The target is acylphosphatase from Bacillaceae.

Target sequence: MLPNPIRIKGFTRGNRHEMIDHAVNTISRCTGWVTNHSMYANKVIVINFEIEARGVRELILSLNQNGLILFEESRSIIDQFPEEVLLENGEEELKGSLNITFVNEEPDQRHHVPPIPG

Starting minibinder sequence: SNYLTEAEFDTFDEIMVELFQLVQYLLADAKGDEAGKAGVREWARVFAADMVRELAPGMPEDLVREFADRYAEAETEEEVIALNKELFLNQ

The two are predicted to dock like this:
Amino acid sequence: MLPNPIRIKGFTRGNRHEMIDHAVNTISRCTGWVTNHSMYANKVIVINFEIEARGVRELILSLNQNGLILFEESRSIIDQFPEEVLLENGEEELKGSLNITFVNEEPDQRHHVPPIPG
Amino acid sequence: SNYLTEAEFDTFDEIMVELFQLVQYLLADAKGDEAGKAGVREWARVFAADMVRELAPGMPEDLVREFADRYAEAETEEEVIALNKELFLNQ
Repeated sequence: MLPNPIRIKGFTRGNRHEMIDHAVNTISRCTGWVTNHSMYANKVIVINFEIEARGVRELILSLNQNGLILFEESRSIIDQFPEEVLLENGEEELKGSLNITFVNEEPDQRHHVPPIPG
Repeated sequence: SNYLTEAEFDTFDEIMVELFQLVQYLLADAKGDEAGKAGVREWARVFAADMVRELAPGMPEDLVREFADRYAEAETEEEVIALNKELFLNQ
């Protein structure tokens, strides 16, 4: 029996918009589609999606690129999708969630005086 | 009596436990850099306070600070799970 839902978690120091685009585009390329998303405190996004089981291995491998770093437990999801199981269950639709934490460096303020108007 | 419904607590607990795994990764990544570890803990404290304020907006600020301080000092996931239950289920 295939895991359902699958829970993928990672973090990034990269640009927020680029990483969200990377995640959404990767889900779409891997036989999935985003169903909704939630942003918490501008620090965590949870992207909910559905995907065919045959796309999960490529999804995990491809998500773990371009500055998005998946945790080991998420990378190890591929071990639950061996080729022999996918031959019979590859079209099974699974629910998934992708939790991305944005680890931003503190803004450099330069300690300068604001310009005097006028 | 709690600041969260059961469903809201489940969401909060899941998010904060998952965030803690990142905190542990960043602490390990700092290795022997004690200033770096202190920076990670301070980041975690601020992040946790912000998350509590957004997810449990009725919580008094003294409890927000207590949660954030204990979260930043937690050494294990089990401590975070216990902290979440103590402050949000047993109140």

All structures and effects on binding described here are computed predictions, not measurements.

## Mutant 1: W43Y

W43Y replaces a helix 2 tryptophan that has no stable contact with the target. With it in place, the target is predicted to be engaged far better than by the starting design, and the mutant becomes the incumbent. The binder shifts, and its Tyr43 lies against target Lys43 and Val103 and hydrogen-bonds to the Phe102 backbone. The smaller, hydroxyl-bearing ring probably fits this strand better, though new salt bridges from binder Glu14 and Glu18 to target Lys9 may contribute.

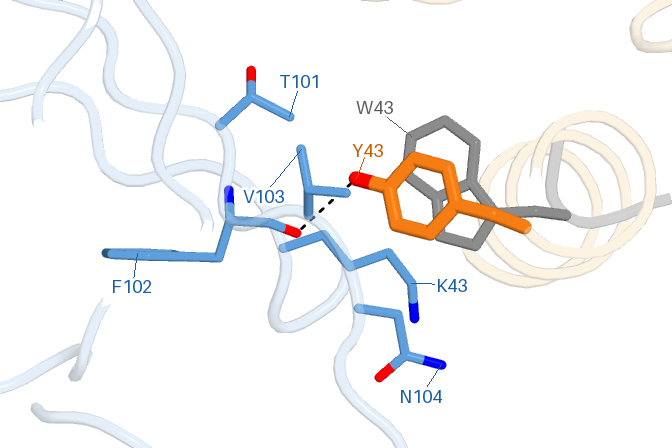
W43Y, with the old side chain gray, the new one orange and target residues, including Lys43, Phe102 and Val103, blue. The close-ups each come from a single predicted structure, whose polar contacts are dashed; the description keeps to bonds found in a majority of the models.

## Mutant 2: E18I/F47Q/D50A

E18I/F47Q/D50A replaces binder Glu18, which bonds with target Lys9 and Asn99; Phe47, which covers target Lys43, Val44 and Thr101; and Asp50, which pairs with target Lys43. Predicted binding is much weaker, and the incumbent stays. No reliable pose emerges, so the loss of salt bridges and aromatic packing is only a plausible cause.

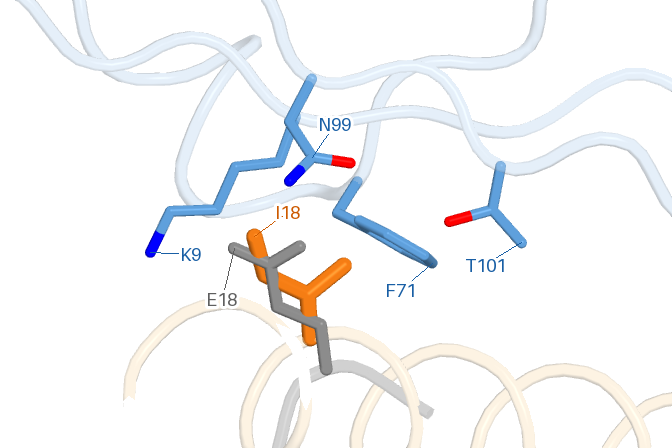
E18I beside target Lys9, Phe71 and Asn99.

## Mutant 3: E18D/L22I/L55F

E18D/L22I/L55F alters binder Glu18, the partner of target Lys9 and Asn99; Leu22, which touches target Phe11, Phe71, Thr101 and Val103; and Leu55, which has no persistent contact in the incumbent. The combination yields a much tighter predicted binder and is carried forward. Asp18 keeps the Lys9 salt bridge and adds Phe71, Ile22 retains all but Val103, and Phe55 reaches target Tyr40. The added aromatic packing probably supplies part of the gain, but this mutant cannot apportion it.

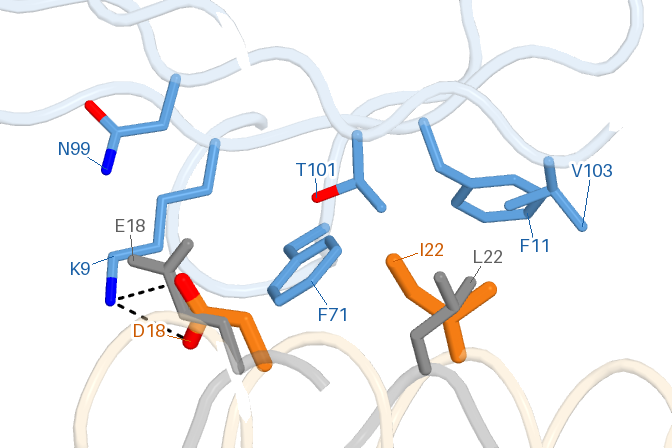
L22I and E18D with target Lys9, Phe11, Phe71 and Thr101.

## Mutant 4: E54V

E54V replaces a helix 2 glutamate resting on target Tyr40 and Ala41. Computed binding is about flat against the incumbent, which is retained. Val54 touches only Ala41, suggesting that neither the charge nor this Tyr40 contact matters much.

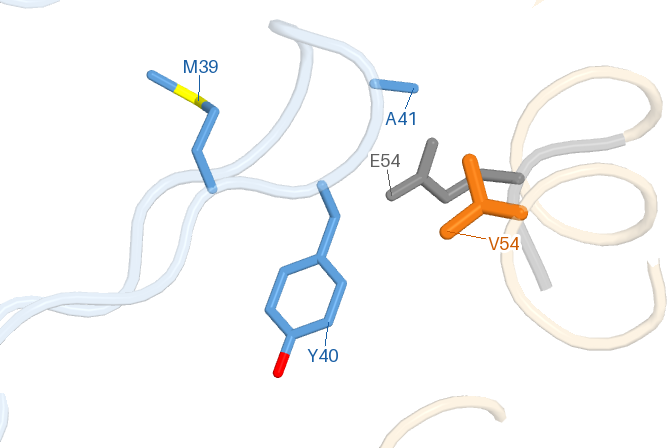
E54V near target Met39, Tyr40 and Ala41.

## Mutant 5: L26F

L26F enlarges a helix 1 leucine that grazes target Phe11, Arg13 and Val103. The predicted outcome is essentially neutral, and the incumbent stands. Phe26 settles against Phe11 and Val103, but the extra packing apparently adds little.

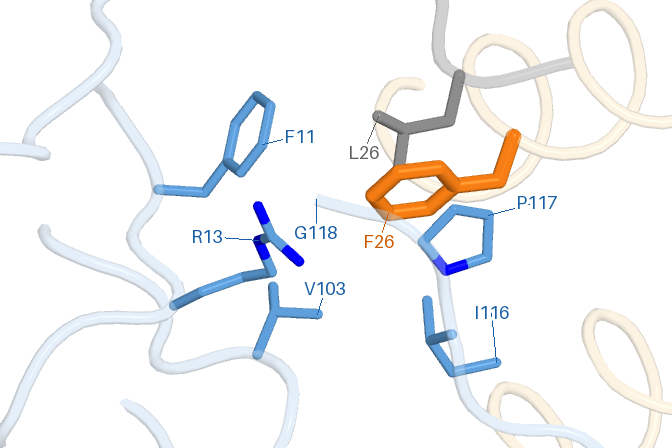
L26F with target Phe11, Arg13 and Val103.

## Mutant 6: D18N/Q21Y/L87Y

D18N/Q21Y/L87Y changes binder Asp18, which contacts target Lys9 and Phe71; Gln21, which also touches Phe71; and Leu87 in helix 4, which has no lasting contact. Binding is expected to be about unchanged, and the substitutions are not kept. Asn18 hydrogen-bonds to Lys9 and stays on Phe71, while neither tyrosine engages the target consistently. A neutral hydrogen bond may therefore stand in for the salt bridge.

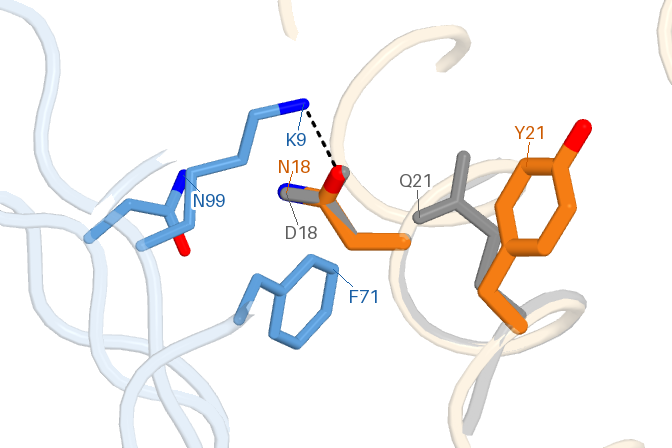
D18N and Q21Y near target Lys9, Phe71 and Asn99, with the old binder superposed on the new pose.

## Mutant 7: L26F/Y43F/M51S

L26F/Y43F/M51S alters the binder's marginal Leu26; Tyr43, which bonds to the target Phe102 backbone and touches Val103 and Asn104; and Met51, which spans target Tyr40, Ala41 and Lys43. The mutant is predicted to engage the target far worse than the incumbent and is dropped. Phe26 gains packing, but Phe43 cannot form the hydrogen bond, Ser51 merely brushes Ala41, and binder Phe47 leaves target Val44. Since L26F alone is neutral, the missing hydroxyl, the lost methionine bulk or both are likely responsible.

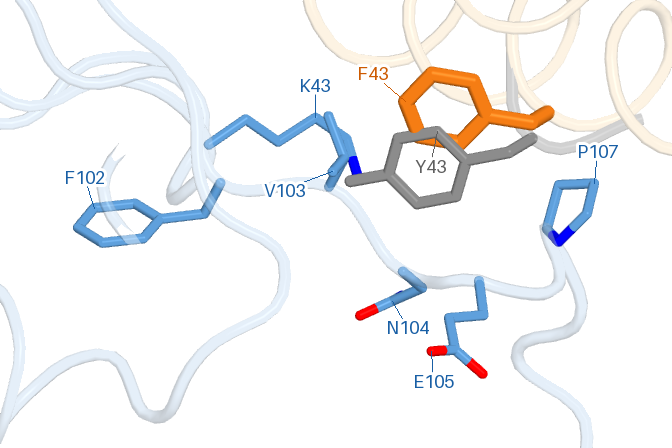
Y43F with target Phe102, Val103 and Pro107.

## Mutant 8: F55V

F55V removes the helix 2 ring that lies against target Tyr40. Modelled binding is weaker, so Phe55 stays. Val55 makes no stable contact, and binder Met51 loses target Ala41. Valine is probably too short to reach Tyr40, which supports a role for Phe55 in mutant 3.

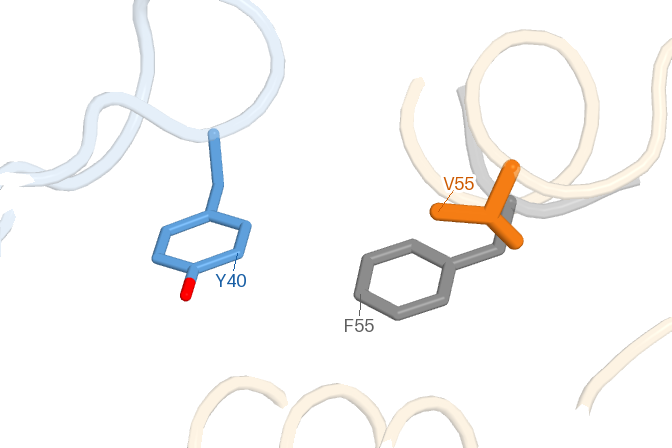
F55V beside target Tyr40.

## Mutant 9: D29E

D29E lengthens a helix 1 aspartate with no regular partner on the target. It yields a tighter predicted binder, which becomes the incumbent. Glu29 forms a salt bridge with Arg13 in a target loop, most likely because the extra methylene brings the same charge within reach.

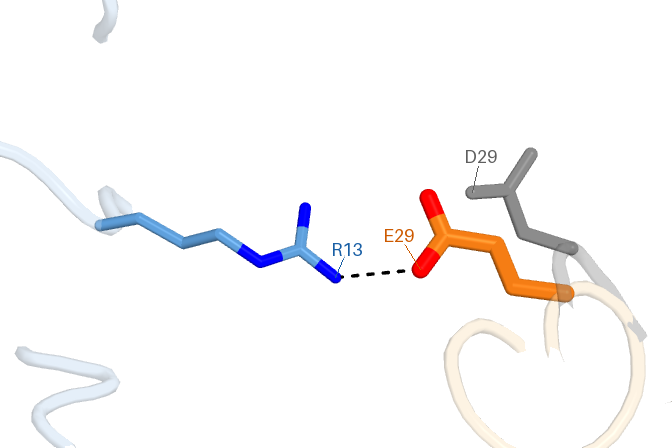
D29E beside target Arg13.

## Mutant 10: D18Q/I22H/D50W

D18Q/I22H/D50W replaces binder Asp18 and Asp50, salt-bridged to target Lys9 and Lys43 respectively, and Ile22, seated on target Phe11, Phe71 and Thr101. Computed binding is sharply down, and the incumbent remains. The complex is too uncertain for contacts to be assigned. A polar histidine on a largely hydrophobic patch and the loss of both acids could each contribute.

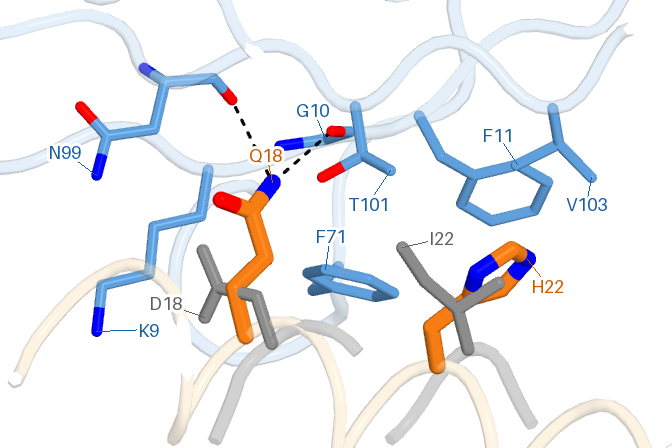
D18Q and I22H with target Lys9, Phe11, Phe71 and Thr101.

## Mutant 11: D18V

D18V exchanges the binder aspartate that pairs with target Lys9 and touches Phe71. Relative to the incumbent, the predicted outcome is a loss, and Asp18 is kept. Val18 touches both residues but forms no salt bridge; binder Glu14 and Tyr43 also lose their bonds to target Arg7 and Phe102. Given the tolerance of asparagine in mutant 6, Lys9 seems to need a polar partner here.

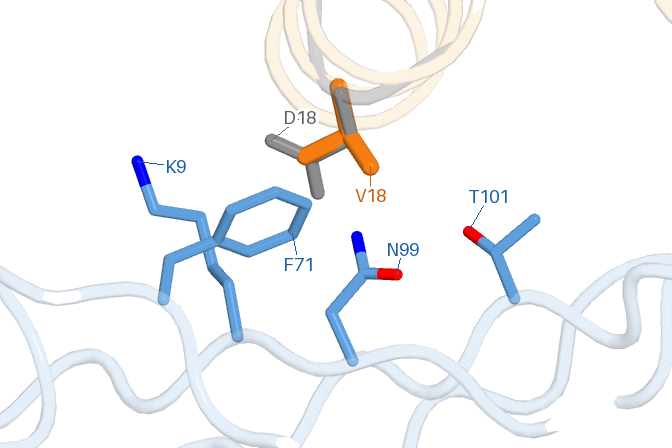
D18V near target Lys9 and Phe71.

## Mutant 12: T11I

T11I replaces a helix 1 threonine lying on target Tyr40. Binding is expected to be largely unaffected, and the incumbent is unchanged. Ile11 keeps the contact, so either branched side chain appears adequate. Contacts gained elsewhere, including a salt bridge from binder Glu14 to target Lys9, bring no evident benefit.

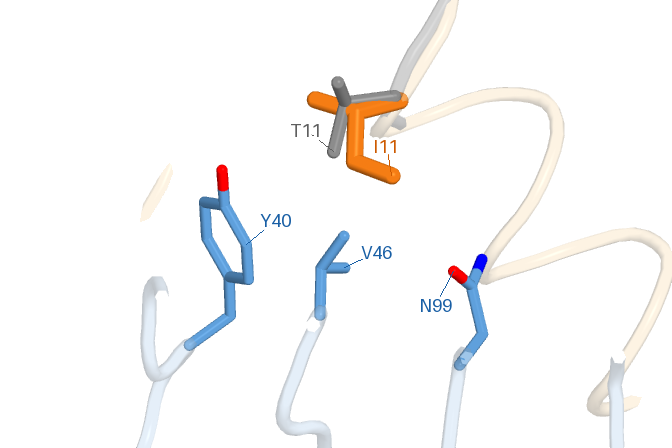
T11I with target Tyr40, Val46 and Asn99.

## Mutant 13: Y25M

Y25M replaces the helix 1 tyrosine that leans on target Phe11. The target is predicted to be engaged about as well as by the incumbent, which stays. Met25 preserves the contact, suggesting that Phe11 needs nonpolar surface here but not necessarily a ring.

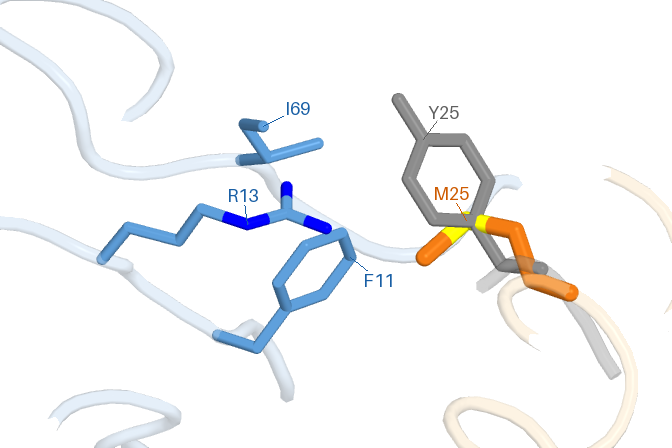
Y25M near target Phe11, Arg13 and Ile69.

## Mutant 14: I22K/Y25I/E54V

I22K/Y25I/E54V changes binder Ile22, on target Phe11, Phe71 and Thr101; Tyr25, also on Phe11; and Glu54, on target Tyr40. Predicted binding is much weaker, and the mutant is discarded. It cannot be placed on the target with confidence. E54V alone is neutral in mutant 4, so a lysine charge among the target's phenylalanines is a likely cause, although Y25I may share the cost.

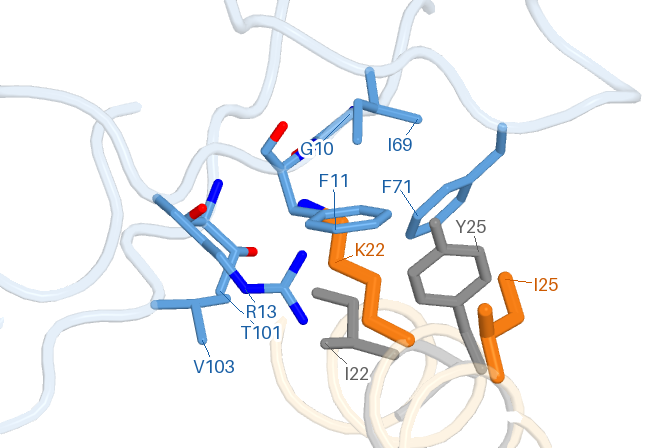
I22K and Y25I near target Phe11, Phe71 and Thr101, with the mutant superposed on the earlier design's pose.

## Mutant 15: E14K

E14K reverses the charge of a helix 1 glutamate that pairs with target Arg7 and hydrogen-bonds to Asn99. It yields a much looser predicted binder, so Glu14 is retained. Lys14 lies against Arg7, and repulsion in place of attraction probably accounts for the loss.

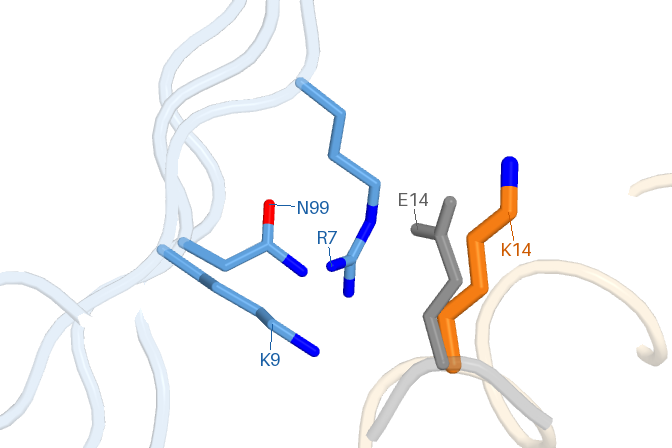
E14K with target Arg7, Lys9 and Asn99.

## Mutant 16: L26W

L26W replaces the binder leucine that now only skims target Arg13 and Val103. Computed binding is down against the incumbent, which stands. Trp26 contacts target Ile116 and the binder shifts, separating its Tyr25 from target Phe11 and its Glu29 from Arg13. Because phenylalanine is tolerated, the larger indole may exceed the available room.

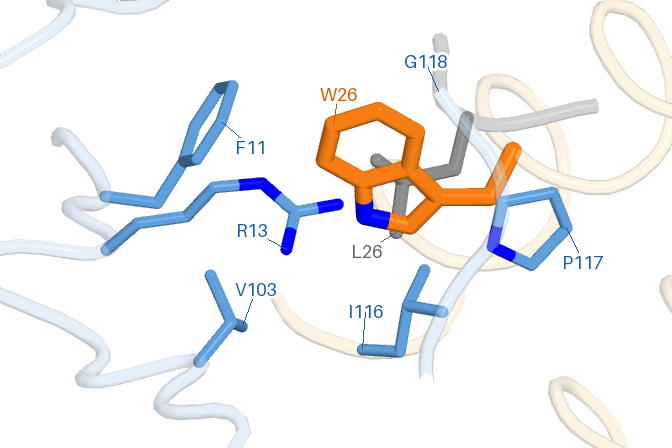
L26W near target Phe11, Arg13, Val103 and Ile116.

## Mutant 17: I15K/L26F/E29D

I15K/L26F/E29D alters binder Ile15, which rests on target Tyr40 and Val44; the lightly engaged Leu26; and Glu29, the partner of target Arg13. Binding is expected to be severely compromised, and the incumbent is kept. Lys15 retains the packing and hydrogen-bonds to target Asn99, which binder Glu14 releases. Phe26 adds contacts, while Asp29 loses Arg13. Undoing D29E probably explains part of the loss, and a charge on the Tyr40 and Val44 surface may add to it.

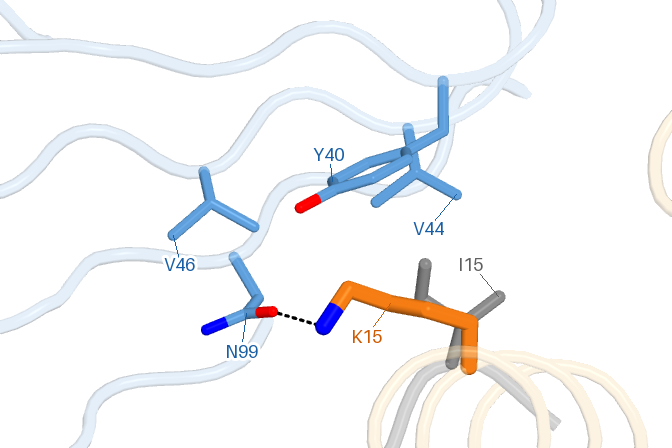
I15K with target Tyr40, Val44 and Asn99.

## Final design and target preferences

The best design is mutant 9, which carries E18D/L22I/D29E/W43Y/L55F. Its interface is confidently modelled, and it is predicted to bind far better than the starting design.

Final sequence: SNYLTEAEFDTFDEIMVDLFQIVQYLLAEAKGDEAGKAGVREYARVFAADMVREFAPGMPEDLVREFADRYAEAETEEEVIALNKELFLNQ

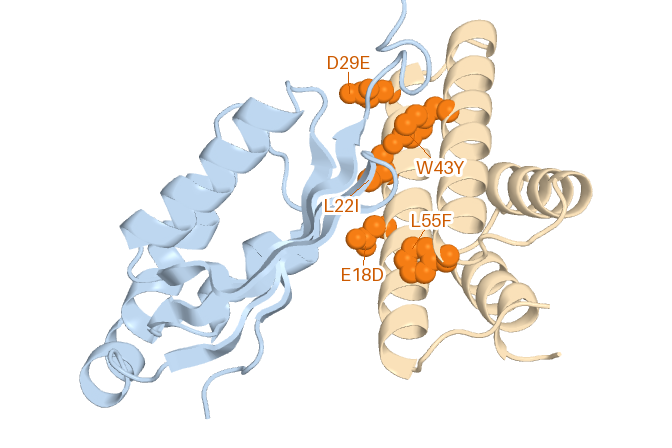
The final complex, with the target pale blue, the binder pale orange and side chains that differ from the start as orange spheres.

The predictions favor a binder that meets the target's basic residues with acids of suitable length: Glu14 for Arg7, Glu29 for Arg13 and Asp18 for Lys9, where asparagine may also serve. Binder Asp50 pairs with target Lys43 but is never varied alone.

They also favor nonpolar cover for the target's strands: binder Ile22 on Phe11 and Phe71, Phe47 on Val44 and Thr101, and Ile15, Met51 and Phe55 around Tyr40. Of these, only Phe55 is tested in isolation. Binder position 43 is best served by tyrosine, which combines packing with a backbone hydrogen bond. Binder positions 11, 25, 26 and 54 tolerate some change.

Predicted binding suffers with a positive charge at binder position 14, valine at 18 or 55, and tryptophan at 26 or 43. Combined substitutions argue, less directly, against polar or charged side chains at 15, 22, 47 and 51.